# Reshaping a minibinder for a bacterial DUF7674 protein

The starting design is a helical minibinder of 94 residues. It lays helix 5 across a largely hydrophobic surface of its target, a bacterial DUF7674 domain-containing protein, while helix 3 and the preceding loop meet a more polar patch.

Target: MGRDRIIIKDQFIDQLVAVCPSFGASWQRFKMEWIGNPVLSEDDGDGTLPHYLLLSDLANHLIGLLERGETESFPAIFGVVEDWVVHGEHYVSEAAIVGLLEDLTAPHRYTTSHPSRFIPWLGPESIKWWSEVIDFWKRLDSGNFRPLAID

Starting binder: SREEIIERVLEAFDEGLEEKEKEFDEEEVEEVKEAFKRILEEVFEEGGLYGFLDKVIEKLANDEELNELDENDRTSYQIAFIEAVPAVIFDALQ

Here is the predicted structure of the unmutated complex.
């Protein structure tokens, strides 16, 4: 019915791992830790996994790939991220924007590079939301920070 | 406003916690909410911060008051809080 047009939270990480197999082990360890955990409600099914913790690990993984120059899968990876933004159910779009993209904007996660190095691979809706996240924090702060646009 | 974001996060936390099948000690929940408020205020006070949720998660992991709670209760509180923060931020972005 709507399954081919809406990405749901039970499937969105699998889509990413299909194009980013190097993250596969982390996803399996996360699932082993949390599936069946008594602190999670079983009434919500597999969708109750604490995905924001996994997305923090994914952000670090992608930054590691970037800093090692291992970017050949980035067009496919950020194509999936764009699909999450555009075709995801509310939770999946939220997770893409506030979970993954926001984590990638955090300069303290980087050792030899800078958040702006991801911009060339972002799809058009991802670029829009990347900018919205940065502007949101600028408005909430004292307004003293600079945009992330330059190496 | 920052105060409005904090209030909305704590409200979303309450709603998320109520959806769980377990009942929690109300006095402990209020102490936990005070710790969460302090954490949010500390992140805002640091200013110029990208990756707000990342900073919040880091402070949660290092908070000694939260770490003395029962492990399952602490995990339940922290998950509800971690889900509340991005939900409020995403609503505010729209």
């Amino acid at each position: 019915m709507g399954r081919d047009r809406i990405i749901i939270k039970d499937q969105f990480i699998d889509q990413l791992v299909a194009v980013c197999p190097s993250f596969g082990a982390s996803w399996q360890r996360f699932k082993m830790e949390w599936i069946g955990n008594p602190v999670l409600s079983e009434d919500d099914g597999d969708g109750t996994l604490p995905h924001y913790l996994l997305l923090s690990d994914l952000a670090n993984h992608l930054i590691g790939l970037l800093e090692r120059g291992e970017t050949e899968s980035f067009p496919a990876i950020f194509g999936v991220v764009e699909d999450w933004v555009v075709h995801g159910e509310h939770y999946v779009s939220e997770a893409a924007i506030v979970g993954l993209l926001e984590d990638l904007t955090a300069p303290h996660r980087y050792t030899t590079s800078h958040p702006s190095r991801f911009i060339p691979w972002l799809g058009p809706e991802s670029i829009k939301w990347w900018s919205e996240v940065i502007d949101f924090w600028k408005r909430l702060d004292s307004g003293n920070f600079r945009p992330l646009a330059i190496d | 406003s920052r105060e409005e974001i904090i209030e909305r996060v704590l409200e979303a936390f309450d709603e998320g916690l109520e959806e769980k099948e377990k009942e929690f000690d109300e006095e402990e929940v209020e102490e936990v909410k005070e710790a969460f408020k302090r954490i949010l205020e500390e992140v805002f006070e640091e200013g110029g911060l990208y990756g707000f949720l990342d900073k919040v998660i880091e402070k949660l992991a290092n908070d000694e008051e939260l770490n003395e709670l029962d492990e399952n209760d602490r995990t339940s509180y922290q998950i509800a809080f971690i889900e509340a923060v991005p939900a409020v931020i995403f609503d505010a972005l729209q």

All structures and binding changes described here are computed predictions, not experimental observations. Each mutant is built on the best design so far and compared with it.

## 1. G51H and I79N

Q: What do G51H and I79N do together?

A: They are predicted to be very harmful. Binder H51, in a loop, gains a hydrogen bond to target H108, but neighbouring binder F52 loses its backbone hydrogen bond to target E102. On helix 5, I79 rested against target W34 and P50, which polar N79 only grazes. Either loss could be responsible, and the starting design stays.

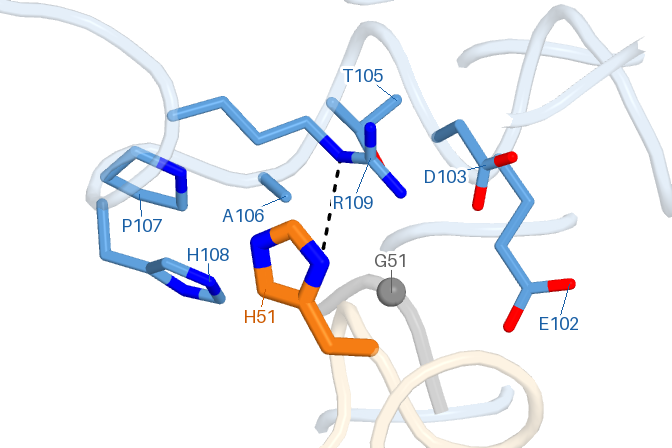
G51H near target E102, A106 and H108, with the old side chain gray, the new one orange and target residues blue. In every panel, a dashed line is a polar contact in that particular model; the description keeps to bonds found in a majority of the models.

## 2. R2E, K55F and L93A

Q: How does the binder fare with R2E, K55F and L93A?

A: This mutant is also predicted to be very harmful, and is dropped. Reversing the charge at R2, on helix 1, removes its salt bridge to target D141 and its hydrogen bond to the target's L140 backbone. Shortening L93, on helix 5, gives up packing against target W129, V133 and F136. On helix 3, F55 meets target H108 as the lysine did, so the other changes are likelier culprits.

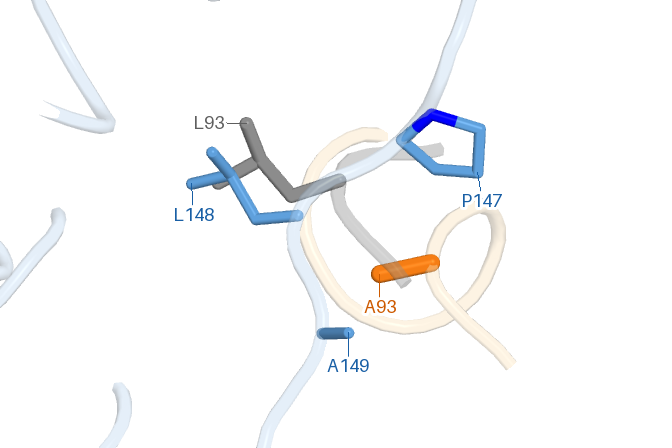
L93A near target P147, L148 and A149, with the old binder laid onto the new pose.

## 3. I5L, E21Q and I79G

Q: What follows from I5L, E21Q and I79G?

A: The predicted effect is harmful, so none is kept. Binder position 5 only brushes the target with either side chain, and Q21 removes a loop charge near target D43. Glycine at 79, however, abandons target W34 and P50, and binder T75 loses W34 too. As with asparagine, the missing hydrophobic side chain is a plausible cause.

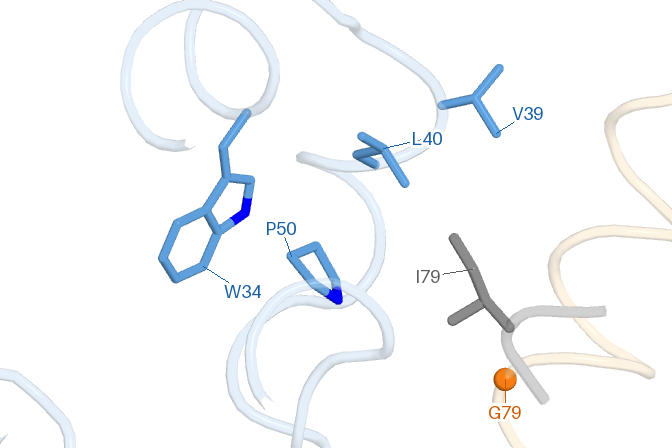
I79G beside target W34, V39, L40 and P50.

## 4. P86A

Q: What happens with P86A alone?

A: It is predicted to be helpful. Within helix 5, binder P86 touched target Y52 and V98. Alanine keeps only Y52, but binder I82 now packs against that ring as well. Proline lacks the backbone NH that a helix uses for hydrogen bonding, so alanine may let the helix settle better. This becomes the best design so far.

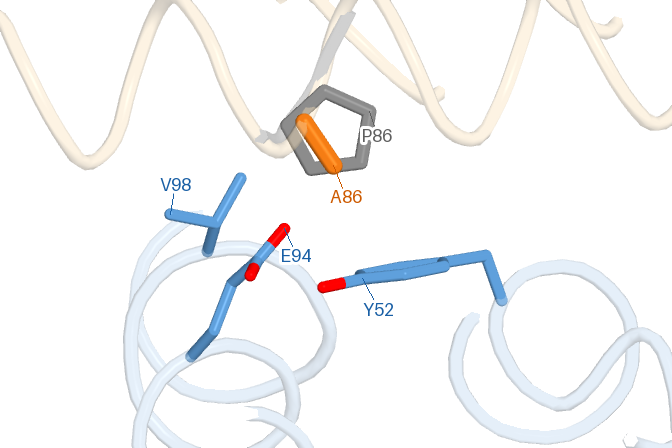
P86A beside target Y52, E94 and V98.

## 5. G51M, K55P and A86D

Q: What is the effect of G51M, K55P and A86D?

A: The combination is predicted to be very harmful and is discarded. No reliable bound arrangement emerges, so any explanation rests on the old contacts. Methionine could crowd the loop where binder G51 bonded to target E102, proline could distort helix 3, and aspartate puts a charge where A86 lay against target Y52.

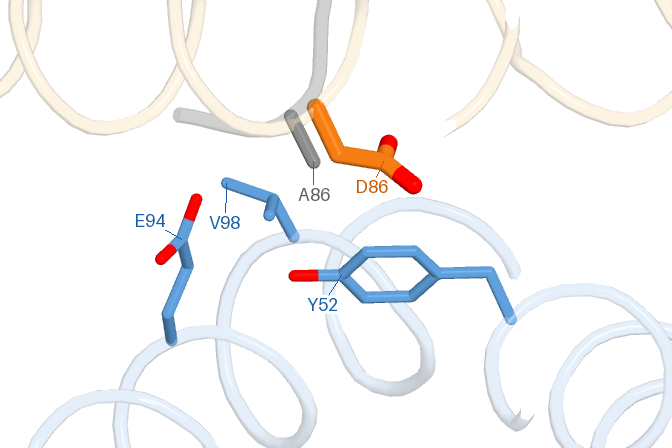
A86D with target Y52, E94 and V98.

## 6. T75I and I79L

Q: Do T75I and I79L alter predicted binding?

A: Hardly: the pair is predicted to be harmless, with no gain to carry forward. On helix 5, I75 keeps threonine's contacts with target W34 and V39, while L79 keeps target W34 and P50. Unlike asparagine or glycine, leucine seems able to cover this hydrophobic patch.

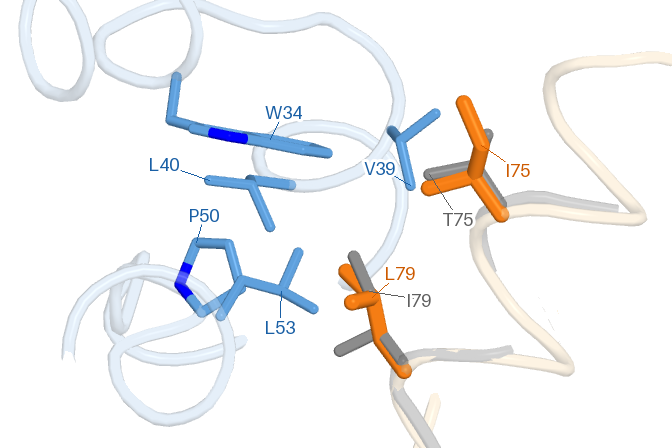
T75I and I79L against target W34, V39 and P50.

## 7. K22R

Q: What does K22R do by itself?

A: The prediction is neutral, and lysine stays. In this binder loop, K22 grazed target E42 and R22 grazes target V39. The charge is unchanged, and neither makes a firm contact.

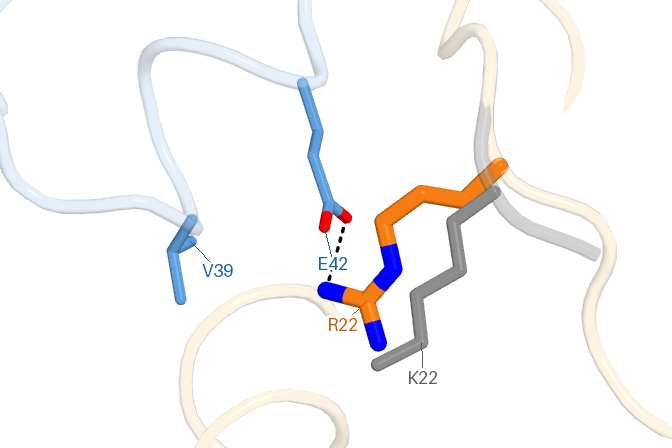
K22R near target V39 and E42.

## 8. E45K, F90K and A92V

Q: How do E45K, F90K and A92V turn out?

A: Together they are predicted to be very harmful and are not kept. Binder position 45, on helix 2, has no lasting target contact either way, and V92 meets target F136 as alanine did. On helix 5, F90 nestled among target H90, E94, I97, V98 and W129, whereas lysine retains only E94 and V98. Binder A87 also loses its backbone hydrogen bond to target E94. A charge in this largely hydrophobic pocket is the leading suspect.

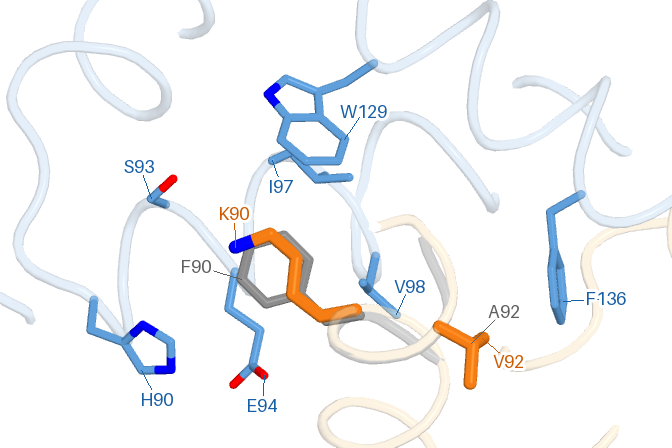
F90K and A92V with target H90, E94, I97, V98, W129 and F136.

## 9. K22R, Y50N and N72L

Q: What if K22R is combined with Y50N and N72L?

A: This mutant is predicted to be helpful, and all three changes carry forward. Binder R22 now forms a salt bridge with target D43, which also gains hydrogen bonds from binder S76 and the E21 backbone. In the loop before helix 3, N50 gives up tyrosine's packing on target P107 and I134, keeps W137 and hydrogen-bonds to T105. On helix 5, L72 extends asparagine's contact with target V39 to P38, a good hydrophobic match. Since K22R alone was neutral, the gain probably needs at least one of the others.

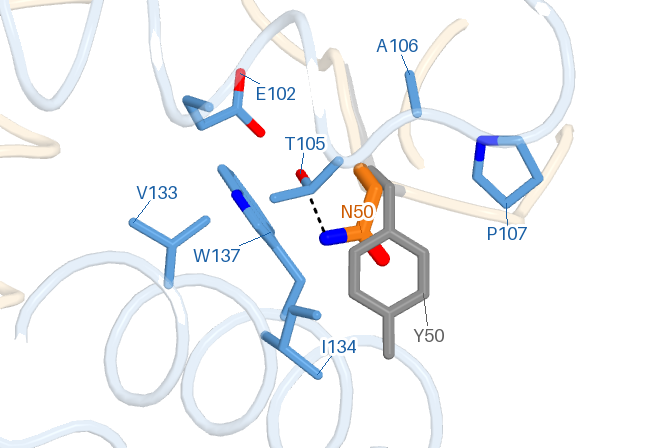
Y50N beside target T105, P107, I134 and W137.

## 10. S76R and F90I

Q: What comes of S76R and F90I?

A: They are predicted to be harmless but no improvement, so neither is adopted. Binder R76, on helix 5, trades serine's hydrogen bond to target D43 for packing on V39. Binder I90 touches just target E94 and V98, as lysine did, and the A87 hydrogen bond again disappears. That this is tolerated suggests hydrophobic character matters more here than the ring itself, though the accompanying changes differ.

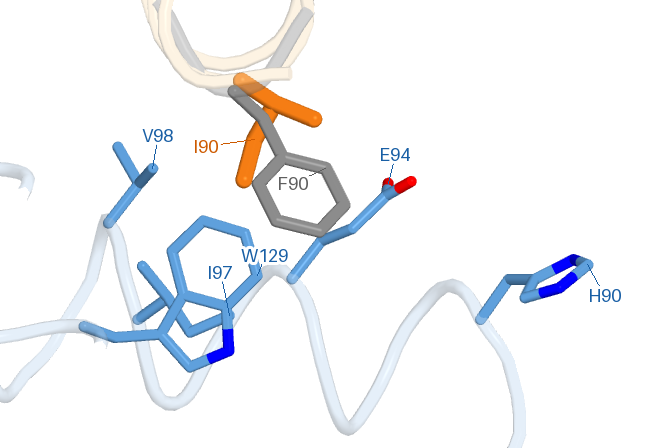
F90I among target H90, E94, I97, V98 and W129.

## 11. R2Q

Q: How does R2Q compare?

A: It is predicted to be neutral and is left aside. Binder R2 made a salt bridge and a hydrogen bond with target D141, while glutamine simply rests on target L140. The bridge therefore looks dispensable here. If R2E contributed to the earlier setback, its negative charge may have been the reason.

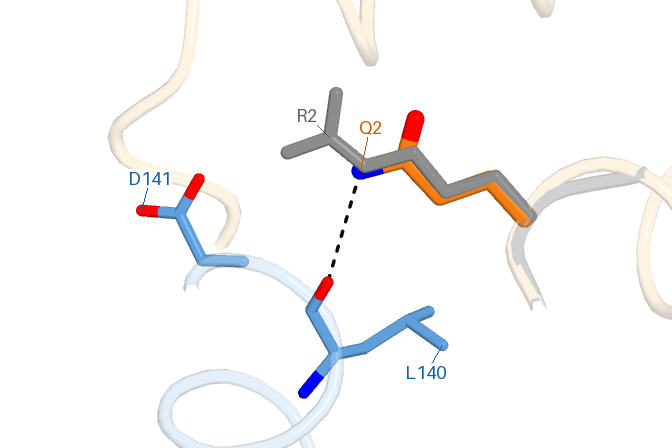
R2Q beside target L140 and D141.

## 12. V43I and D54S

Q: What results from V43I and D54S?

A: The pair is predicted to be helpful and becomes the best design so far. On helix 3, binder D54 formed a salt bridge with target R109 but sat near the like charge of target D103. Uncharged serine hydrogen-bonds to both and keeps a bond to target S56. Relief of repulsion is a plausible explanation, although V43I, on helix 2 and without stable target contact, could contribute through the fold.

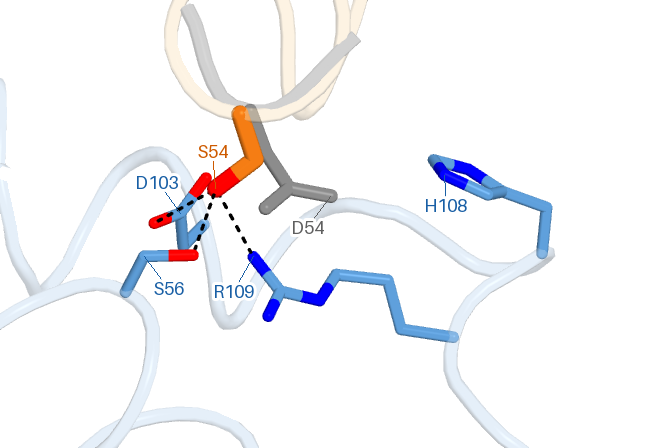
D54S among target S56, D103, H108 and R109.

## 13. T75I

Q: What does T75I do on its own?

A: It is predicted to be harmless, and threonine stays. Both binder side chains lie against target W34 and V39, so replacing the hydroxyl with more hydrocarbon apparently adds little.

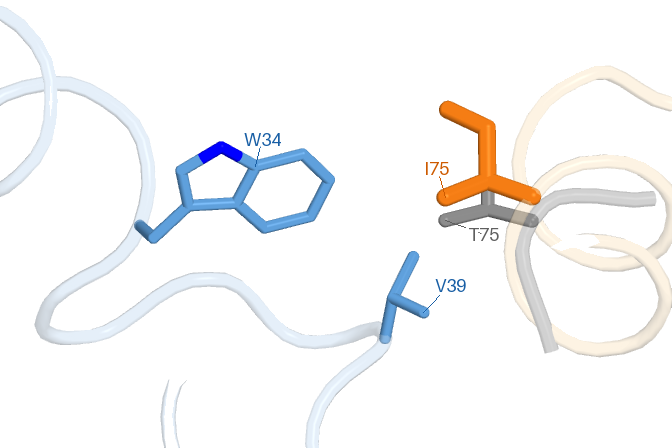
T75I against target W34 and V39.

## 14. E68Q

Q: Does E68Q matter?

A: Its predicted effect is neutral, and it is not retained. This position on binder helix 4 makes no persistent target contact, with or without its charge.

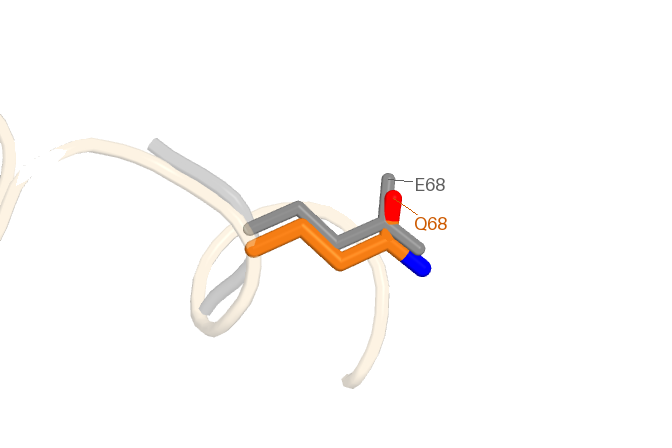
E68Q, with no target residue close enough to be drawn.

## 15. I79L

Q: And I79L as a single change?

A: It too is predicted to be harmless, leaving the best design so far in place. Binder L79 covers target W34 and P50 as isoleucine does, suggesting that the branching pattern matters little.

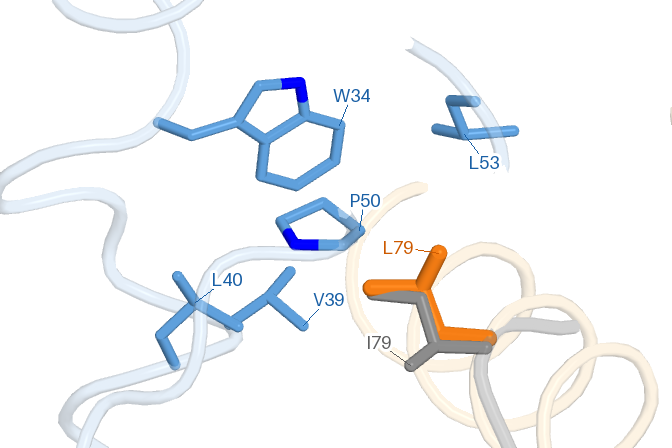
I79L beside target W34 and P50.

## 16. S76A and I79L

Q: What happens when S76A joins I79L?

A: The prediction is again neutral, and neither is kept. Binder L79 preserves the usual packing, but target D43 loses both its hydrogen bond from binder S76 and its salt bridge with binder R22. These polar links seem to add little, perhaps because water can replace them.

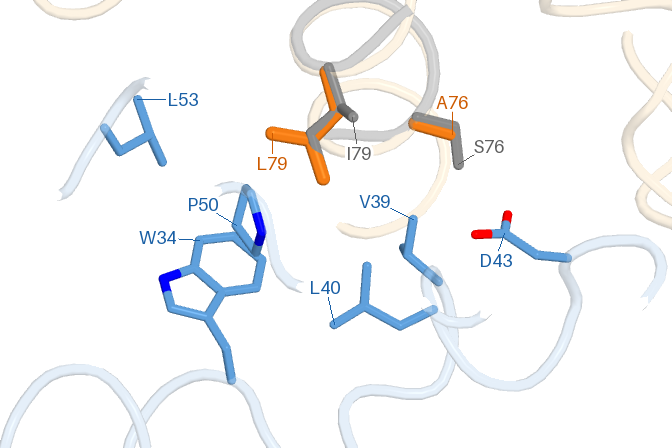
S76A and I79L near target W34, V39, D43 and P50.

## What this target wants

The best design overall is mutant 12, carrying K22R, V43I, Y50N, D54S, N72L and P86A. It is predicted to bind far better than the start, with a confidently modelled interface.

Final binder: SREEIIERVLEAFDEGLEEKEREFDEEEVEEVKEAFKRILEEIFEEGGLNGFLSKVIEKLANDEELNELDELDRTSYQIAFIEAVAAVIFDALQ

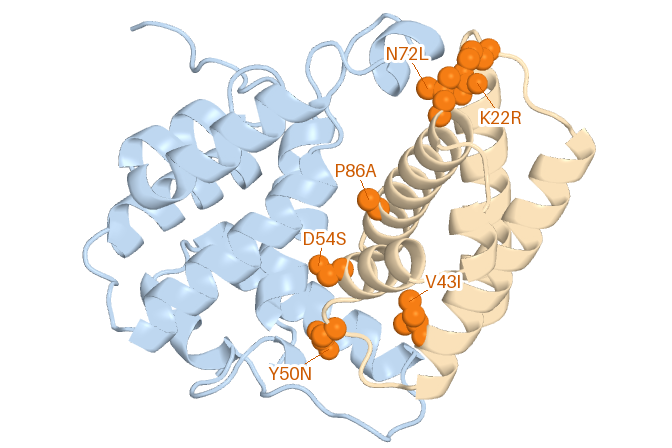
The final complex, with the target pale blue, the binder pale orange and side chains that differ from the start as orange spheres.

The predictions favor a hydrophobic face along binder helix 5: leucine at 72 on target P38 and V39, isoleucine or leucine at 79 on target W34 and P50, and alanine rather than proline at 86 on target Y52. Further along, binder I89, phenylalanine or isoleucine at 90, and L93 cover the surface around target V98, F136 and W137.

At the polar patch, they favor small, uncharged binder residues: N50 bonding to target T105, G51 with its backbone on target E102, and S54 between target D103 and R109. Binder positions 22, 68, 75 and 76 tolerate the substitutions tried, and position 2 accepts glutamine.

The changes to avoid, each seen only alongside others in mutants predicted to be harmful, are bulk at binder position 51, proline at 55, asparagine or glycine at 79, acids at 2 or 86, lysine at 90 and alanine at 93.